The target is a peptidase from Nocardioidaceae: MRGPAVLPAVPGRPELPTGRERFDDLALGIVTEIDSRWQDRLGLVEYAVEDTPQIPDDWTSGTVPLSSLVRGSGATPTRLVLFRRPIEHRCETRTDLEAMVLTIVVEQVAELLGIEAEDVDPRYDTGD

The starting binder is a nanobody, numbered sequentially along its chain: QVQLVESGGGLVQAGGSLRLSCAASGLTDDIETMAWFRRAPGKEREFVAAILTLGGRTYYADSVKGRFTISRDHAKNTVSLQMNSLRPEDTAVYYCAATRKYLSGIAGLENAYYYWGQGTRVTVSA

Predicted structure:
């Protein structure tokens, strides 16, 4: 639920965030950390969260996209979109959600930079 | 539905190696996590290793780290388990498991896996 819907039991206690707000905060945290590390090479990147992807008429895959990356040109910034509902549907726990969002963002940034995902963020784990 | 078929089990001496394979067929487009579990005689089924499609991340039980390697064929819904430095305590029926869910924190929980194979027997002699 967006916005306040529940009065706090103790005056002055902040309202509990909705599931959407919790996803947005998690994604923003991850994006901010990675973007700040690489921003001198990335340039301006626009990051967004949308609930669901727009499925193209010619889509033939049985899977729903988890993200979209559109490279910018000229004055148009590069845009990375995370699709909240498809990502959430694949996750059982908050730990899984954090790991999945991190993996998506790291792999997209790696593609933009032309480097290995392991080099983008040390939390990106390829093995035990 | 998804069907999992294990192969590659057999008899091997301690210190030896063996490679297990698991082929997934059916509606496999959205399988995200594949794993190996094993059941030794008289024991509960235990986690061995898992691999996630997104990012290729892997997880291992402590008892097999450094000896076993899980991998996925890049173009196929096939997962493999390379087992090196085998010990008699590795003797078990090995099961392939799969789910559509991205399991990082709970990859070792067998109840998180929806699809299961019938298993392949591995015997490690002293």
């Amino acid at each position: 639920m967006r916005g306040p819907a529940v009065l706090p039991a103790v005056p002055g206690r902040p309202e509990l965030p909705t599931g959407r707000e919790r996803f947005d905060d998690l994604a923003l945290g991850i994006v901010t950390e990675i973007d700040s590390r690489w921003q001198d090479r990335l340039g301006l990147v626009e990051y967004a969260v949308e609930d669901t992807p727009q499925i193209p008429d010619d889509w033939t895959s049985g899977t729903v996209p988890l993200s979209s990356l559109v490279r910018g040109s000229g004055a148009t910034p590069t845009r990375l979109v995370l699709f909240r509902r498809p990502i959430e549907h694949r996750c059982e726990t908050r730990t899984d959600l954090e790991a999945m969002v991190l993996t998506i963002v790291v792999e997209q940034v790696a593609e933009l930079l032309g480097i290995e995902a392991e080099d983008v963020d040390p939390r990106y784990d390829t093995g035990d | 539905q998804v069907q999992l078929v294990e192969s590659g089990g057999g008899l091997v001496q301690a210190g030896g190696s063996l490679r297990l394979s698991c082929a997934a067929s059916g509606l496999t487009d959205d399988i995200e996590t594949m794993a190996w579990f094993r059941r030794a005689p008289g024991k509960e089924r235990e986690f061995v290793a898992a691999i996630l499609t997104l990012g290729g991340r892997t997880y291992y039980a402590d008892s097999v780290k450094g000896r076993f390697t899980i991998s996925r064929d890049h173009a196929k819904n096939t997962v493999s388990l390379q087992m090196n430095s085998l010990r008699p305590e590795d003797t078990a029926v090995y099961y392939c498991a799969a789910t559509r869910k991205y399991l990082s924190g709970i990859a070792g929980l067998e109840n998180a896996y929806y699809y299961w194979g019938q298993g392949t027997r591995v015997t490690v002699s002293a």

All structures here are predictions, and each effect on binding is computed from the modelled interface rather than measured.

What does G105->I do in the binder's CDR3?

It is predicted to weaken binding. A flexible glycine gives way to a branched, hydrophobic side chain, but the nanobody cannot be placed reliably on the target with either residue, so there are no contacts to explain the result. The starting design remains the parent sequence.

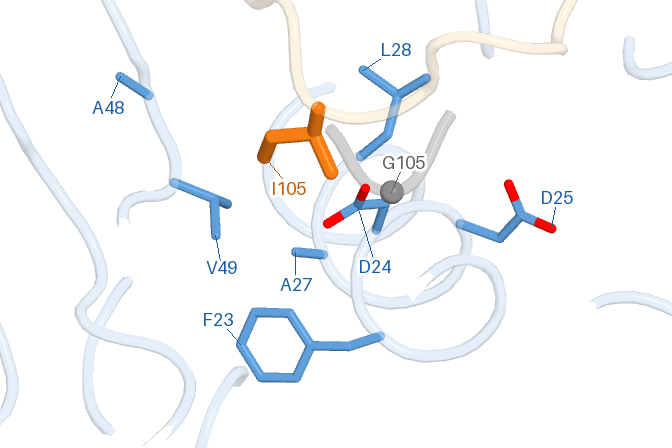
G105->I near target F23, D24, L28 and V49, with the old binder overlaid on the new pose, the old side chain in gray, the new one in orange and target residues in blue. Here and below, any dashes link polar atoms that lie close in one sampled model; the description keeps to bonds found in a majority of the models.

How does G55->K fare in CDR2?

This design ranks lower than the parent sequence. Lysine adds a long, positively charged side chain and restricts the backbone more than glycine does. The binding pose is uncertain both before and after, which leaves the cause open, and the substitution is dropped.

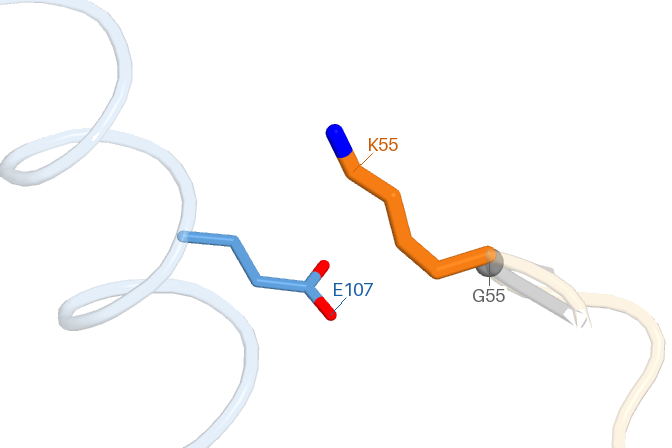
G55->K with target E107, the old binder overlaid on the new pose.

What follows from Y102->K in CDR3?

Predicted binding is weaker. The binder trades an aromatic ring for a flexible, charged chain. Neither version settles into a trustworthy pose, so the loss cannot be traced to any target residue, and tyrosine stays.

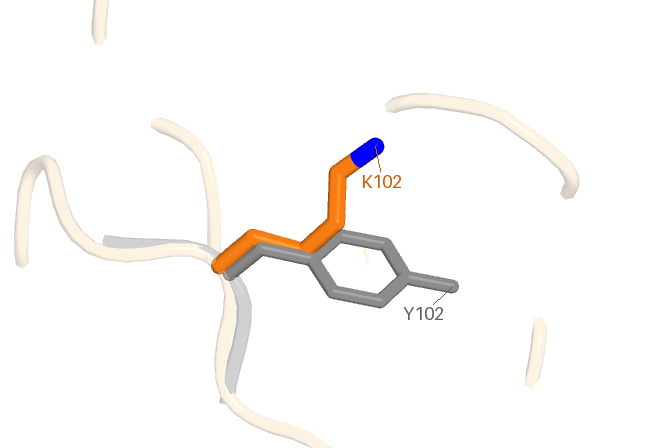
Y102->K, with the old binder overlaid on the new pose and no target residue near enough to be drawn.

Does S104->V, in the same loop, make a difference?

It is predicted to destabilize the complex. Valine replaces a small hydrogen-bonding side chain with a branched, nonpolar one. Whether the lost hydroxyl or the added bulk matters is unclear while the nanobody's position is unresolved, and the parent sequence keeps serine.

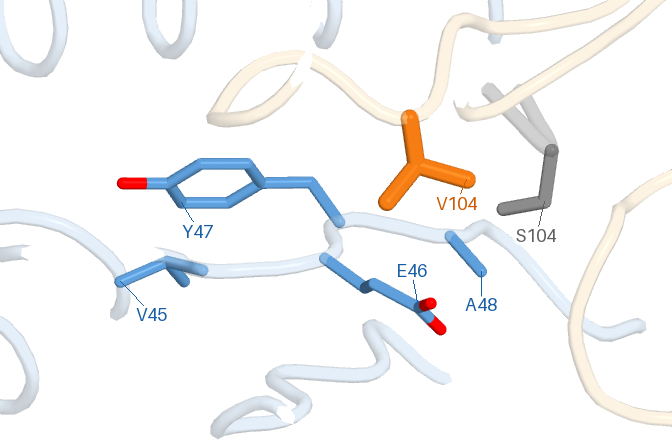
S104->V with target V45, E46, Y47 and A48, the old binder overlaid on the new pose.

What about Y102->V?

The design ranks lower and is set aside. Valine is hydrophobic but has none of tyrosine's broad, flat surface. Since both a charged and a nonpolar replacement fall short at this CDR3 position, the ring may be useful, although there is still no dependable pose to show how.

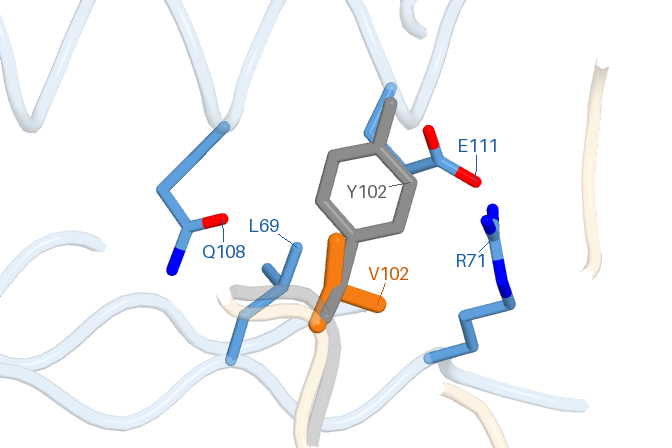
Y102->V with target L69, R71, Q108 and E111, the old binder overlaid on the new pose.

How does the neighbouring substitution L103->Y turn out?

It is predicted to diminish binding. This puts a larger aromatic side chain with a polar tip into CDR3. The way the two proteins meet remains ambiguous with either residue, so no structural reason can be given, and leucine is retained.

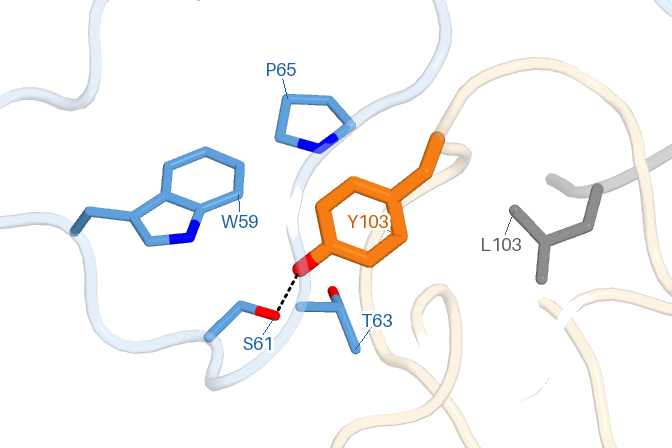
L103->Y with target W59, S61, T63 and P65, the old binder overlaid on the new pose.

What is the effect of G56->R in CDR2?

It is predicted to strengthen binding, and this design becomes the parent sequence. The nanobody now takes up a defined position on the target, yet the arginine itself makes no consistent contact with it. The benefit may be indirect: replacing glycine could limit the shapes CDR2 adopts, or a positive charge could suit this acidic target. The contacts establish neither idea.

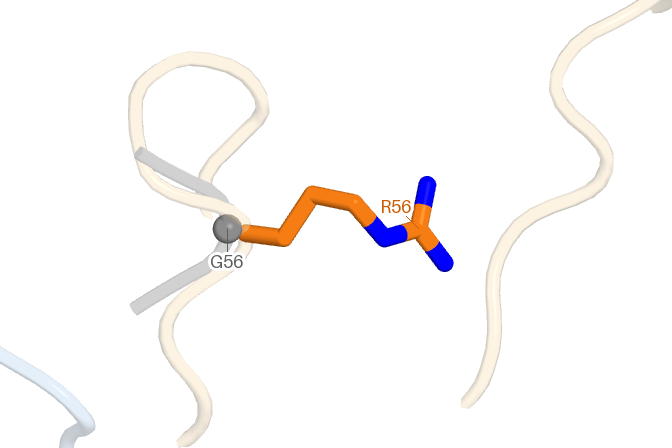
G56->R, with no target residue near enough to be drawn.

With binder R56 in place, what does G55->N do next to it?

Predicted binding is weaker. In the parent sequence, the backbone of binder G55 forms a hydrogen bond with target E107, whereas the asparagine design has no reliable pose. A side chain may crowd this close approach, or CDR2 may need a backbone shape that glycine adopts most easily. Glycine stays.

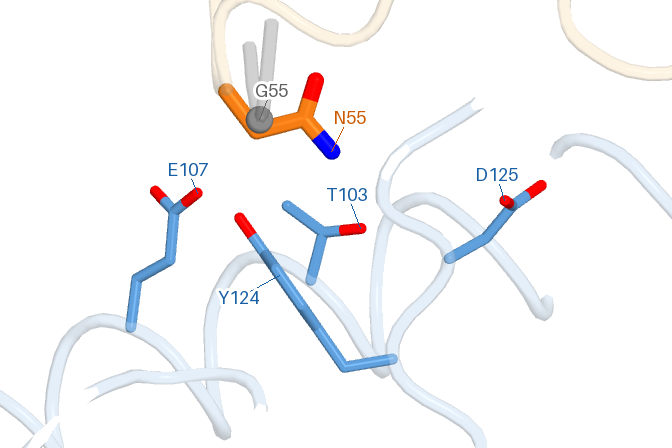
G55->N with target T103, E107, Y124 and D125.

How does the complex respond to D29->T in CDR1?

The substitution is predicted to destabilize it severely. Binder D29 rests against G62 in a target loop, and with threonine the nanobody's placement becomes uncertain. That modest contact hardly explains so large a loss. Aspartate's charge or shape may also help organize CDR1, and the parent sequence keeps it.

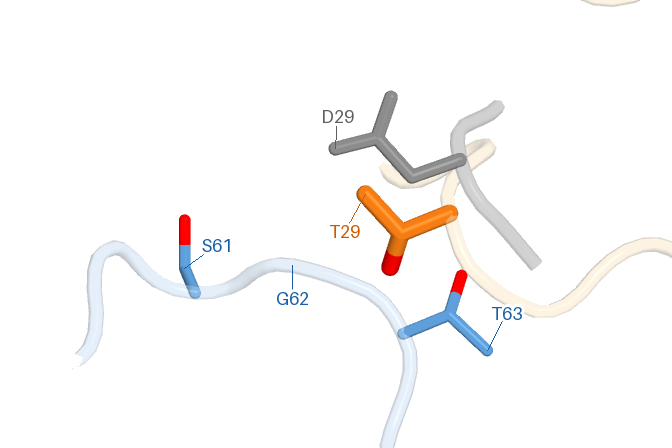
D29->T with target S61, G62 and T63.

What happens with G105->S in CDR3?

Predicted binding is much stronger, and the substitution is carried forward alongside G56->R. Binder G105 offers only a backbone hydrogen bond to target D96. Serine preserves that bond, adds side-chain hydrogen bonds to target T93 and D96, and lies against target T95. Nearby, binder Y102 also comes to rest against target D96.

A small hydroxyl-bearing side chain seems well matched to this polar spot, where a target loop runs into a helix. Isoleucine could not make those side-chain bonds, although its earlier result comes from a parent sequence without a settled pose.

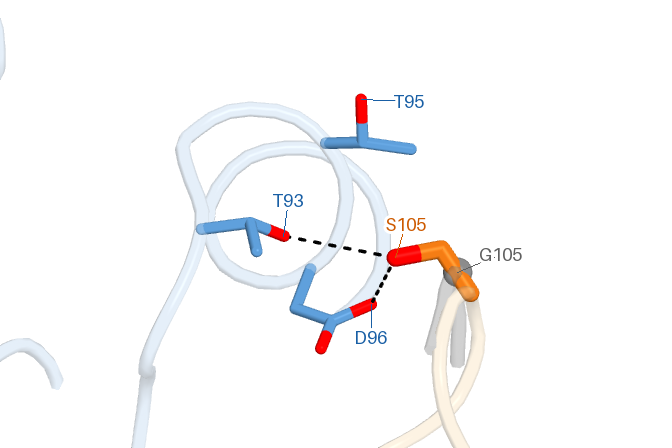
G105->S with target T93, T95 and D96.

What does I106->R do one position further along?

Predicted binding is essentially unchanged. Binder I106 sits against target E92 and T93, while arginine instead forms salt bridges with target E92 and D96. At the same time, the binder loses the salt bridge from its K101 to target E92, and both the packing of its Y102 and the backbone hydrogen bond of its S104 with target D96.

Arginine appears to compete for acidic partners that CDR3 already uses, so that gains and losses roughly cancel. The parent sequence keeps isoleucine.

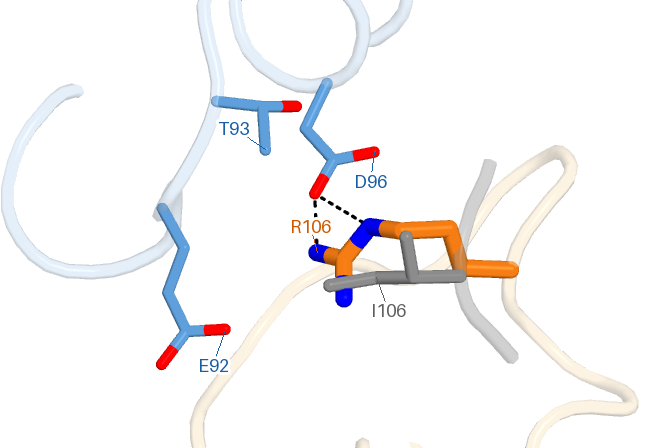
I106->R with target E92, T93 and D96.

How does G55->N fare now that the binder carries S105?

It ranks far lower than the parent sequence. The backbone of binder G55 still hydrogen-bonds to target E107, and asparagine again leaves the complex without a dependable arrangement. The added CDR3 contacts apparently cannot compensate for disturbing this part of CDR2, so the substitution is discarded.

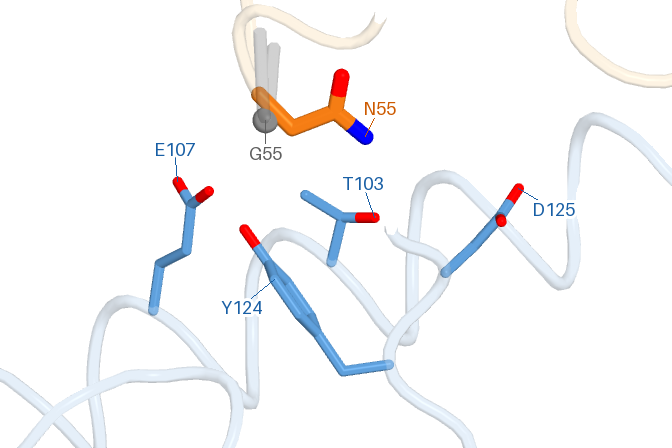
G55->N with target T103, E107, Y124 and D125.

What comes of I106->L in CDR3?

It is predicted to weaken binding. Leucine touches target E92 and T93 just as isoleucine does, but the adjacent binder S105 loses its hydrogen bond to target T93, its packing against target T95 and its backbone hydrogen bond to target D96. A new contact between binder D29 and target T63 does not appear to make up for this.

The two side chains differ only in where they branch, which may be enough to shift the neighbouring serine away from its partners. Isoleucine remains.

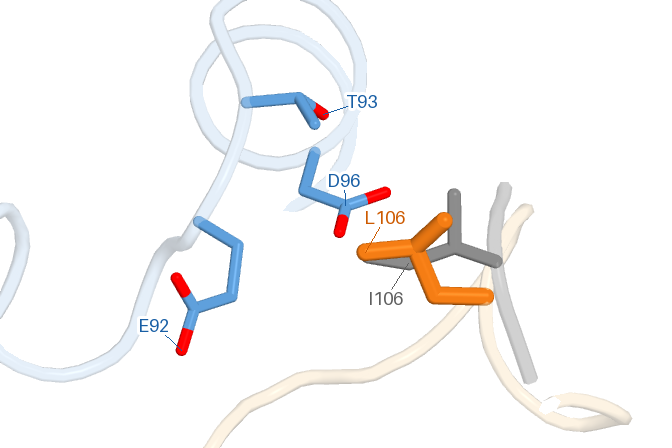
I106->L with target E92, T93 and D96.

What is the outcome of K101->Y in CDR3?

Predicted binding is much weaker. Binder K101 donates a hydrogen bond to the backbone of target H89, lies along target R90 and E92, and forms a salt bridge with that glutamate. With tyrosine, no convincing pose emerges. A rigid, neutral ring probably cannot reproduce the work of a slender chain with a charged tip, and lysine is kept.

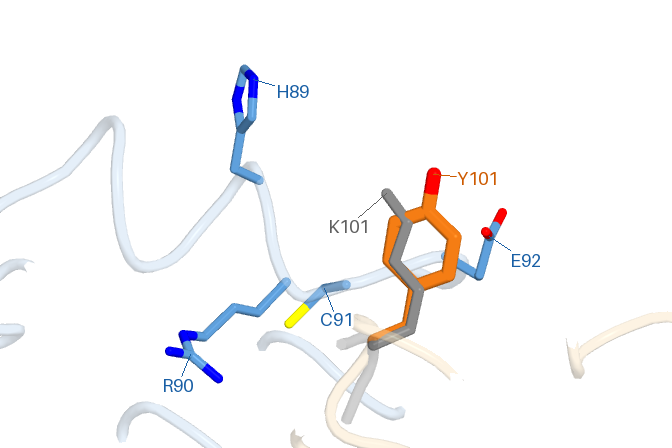
K101->Y with target H89, R90, C91 and E92, the variant overlaid on the earlier design's pose.

And K101->D at the same position?

This design ranks far lower, and the parent sequence is unchanged. Here too the nanobody loses its defined position. Aspartate is much shorter than lysine, cannot donate the hydrogen bond to the target's H89 backbone, and would bring negative charge toward target E92. Together, the two substitutions suggest that this position needs reach and a positive tip, though they do not separate those properties.

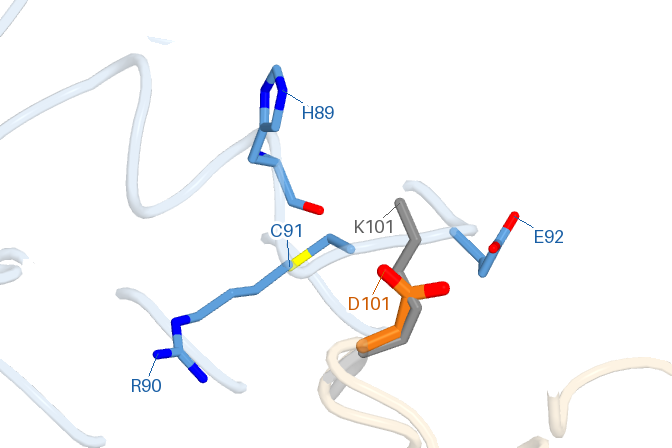
K101->D with target H89, R90, C91 and E92, the variant overlaid on the earlier design's pose.

Where does Y102->L leave the design?

It is predicted to diminish binding sharply. Binder Y102 makes a backbone-to-backbone hydrogen bond with target R90 and spreads its side chain over D96, A99 and M100 on a target helix. The leucine design cannot be placed with confidence and is dropped. As with valine earlier, hydrophobicity alone seems insufficient, perhaps because a smaller, branched side chain covers less of the helix.

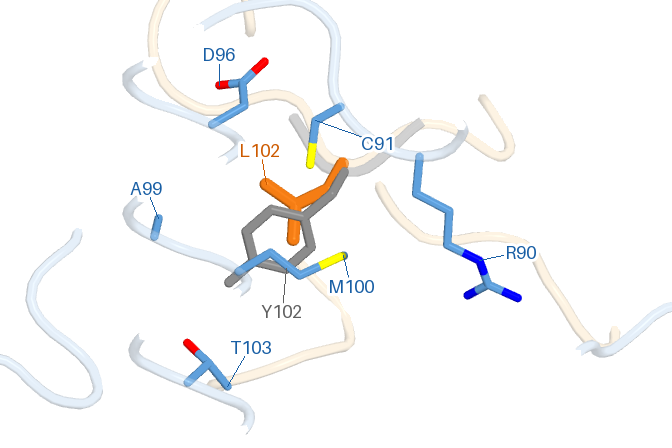
Y102->L with target R90, D96, A99 and M100.

How does Y102->W compare with the parent sequence?

It is predicted to boost binding and is carried forward. Tryptophan keeps the backbone hydrogen bond with target R90 and covers the same target residues, D96, A99 and M100. Elsewhere, binder T58 gains a backbone-to-backbone hydrogen bond with target T126, while binder S104 gives up a side-chain hydrogen bond to target D96.

Because its direct partners are unchanged, the larger ring may fill the site better or slightly adjust how CDR2 sits. A preference for a broad aromatic surface would also fit the lower ranking of lysine, valine and leucine here.

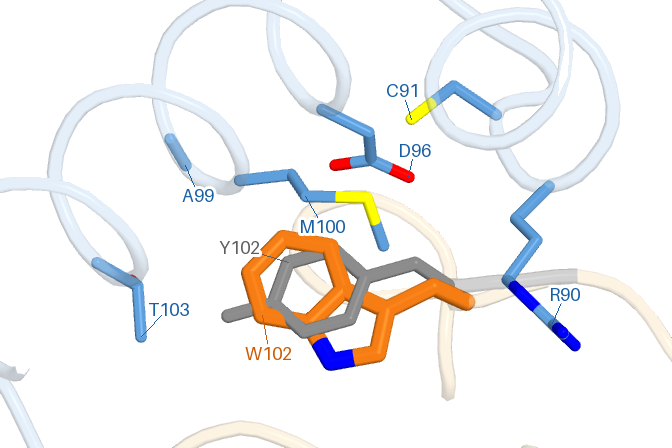
Y102->W with target R90, D96, A99 and M100.

What does G55->N do in a binder that has W102?

It is predicted to destabilize the complex greatly, so glycine stays. In this parent sequence, binder G55 only grazes target T103, E107, Y124 and T126, yet asparagine still leaves the pose unresolved. The earlier hydrogen bond to target E107 is therefore unlikely to be the whole explanation. A need for glycine's small size or backbone freedom fits better, and agrees with the result for G55->K.

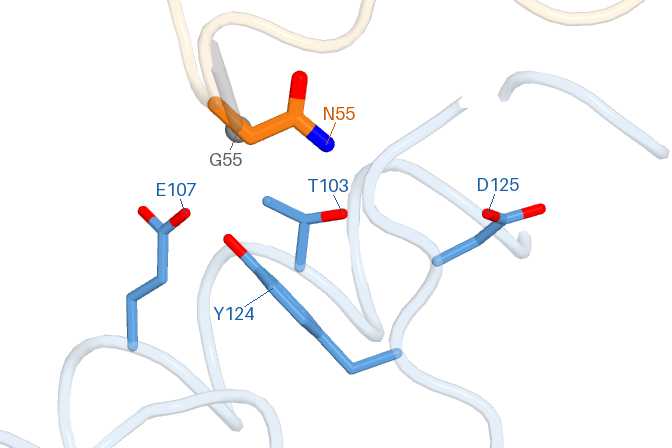
G55->N with target T103, E107, Y124 and D125.

Which design ranks highest overall?

It is G56->R + Y102->W + G105->S, which has a confidently modelled interface and far stronger predicted binding than the starting nanobody.

Its sequence is: QVQLVESGGGLVQAGGSLRLSCAASGLTDDIETMAWFRRAPGKEREFVAAILTLGRRTYYADSVKGRFTISRDHAKNTVSLQMNSLRPEDTAVYYCAATRKWLSSIAGLENAYYYWGQGTRVTVSA

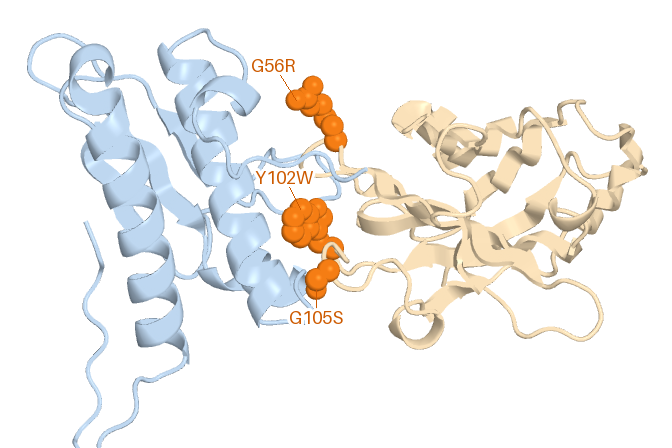
The whole final complex, with the target in pale blue, the binder in pale orange and the side chains changed by G56->R + Y102->W + G105->S as orange spheres.

What, then, does this target want from a binder?

The predictions favor a CDR3 fitted closely to the target's stretch from H89 to M100. At binder position 101 they favor a long, positive lysine, which reaches the backbone of target H89 and lies along target R90 and E92. Position 102 calls for a large aromatic ring over target D96, A99 and M100, with tryptophan ahead of tyrosine. Position 105 suits a small serine that hydrogen-bonds to target T93 and D96. It is flanked by binder S104, whose backbone also bonds to target D96, and binder I106, which rests on target E92 and T93.

CDR2 and the adjoining framework supply a second modelled patch, although these contacts are untested by substitution. Binder L54 provides a hydrophobic side chain for target M100, T103 and I104, and binder R57 hydrogen-bonds to target T103. Binder residues R57 to Y60 run along target D125 to D128, largely through hydrogen bonds involving the backbone, and binder K65 forms a salt bridge with target D128. The predictions also favor the binder's D29, G55 and R56, despite their limited or absent direct contact.

They argue against lysine or asparagine at binder position 55, threonine at 29, an aromatic or acidic residue at 101, and a non-aromatic one at 102. At 106, leucine ranks lower and arginine brings no net gain, so a substitution is best judged by what happens to its neighbours' contacts as well as its own.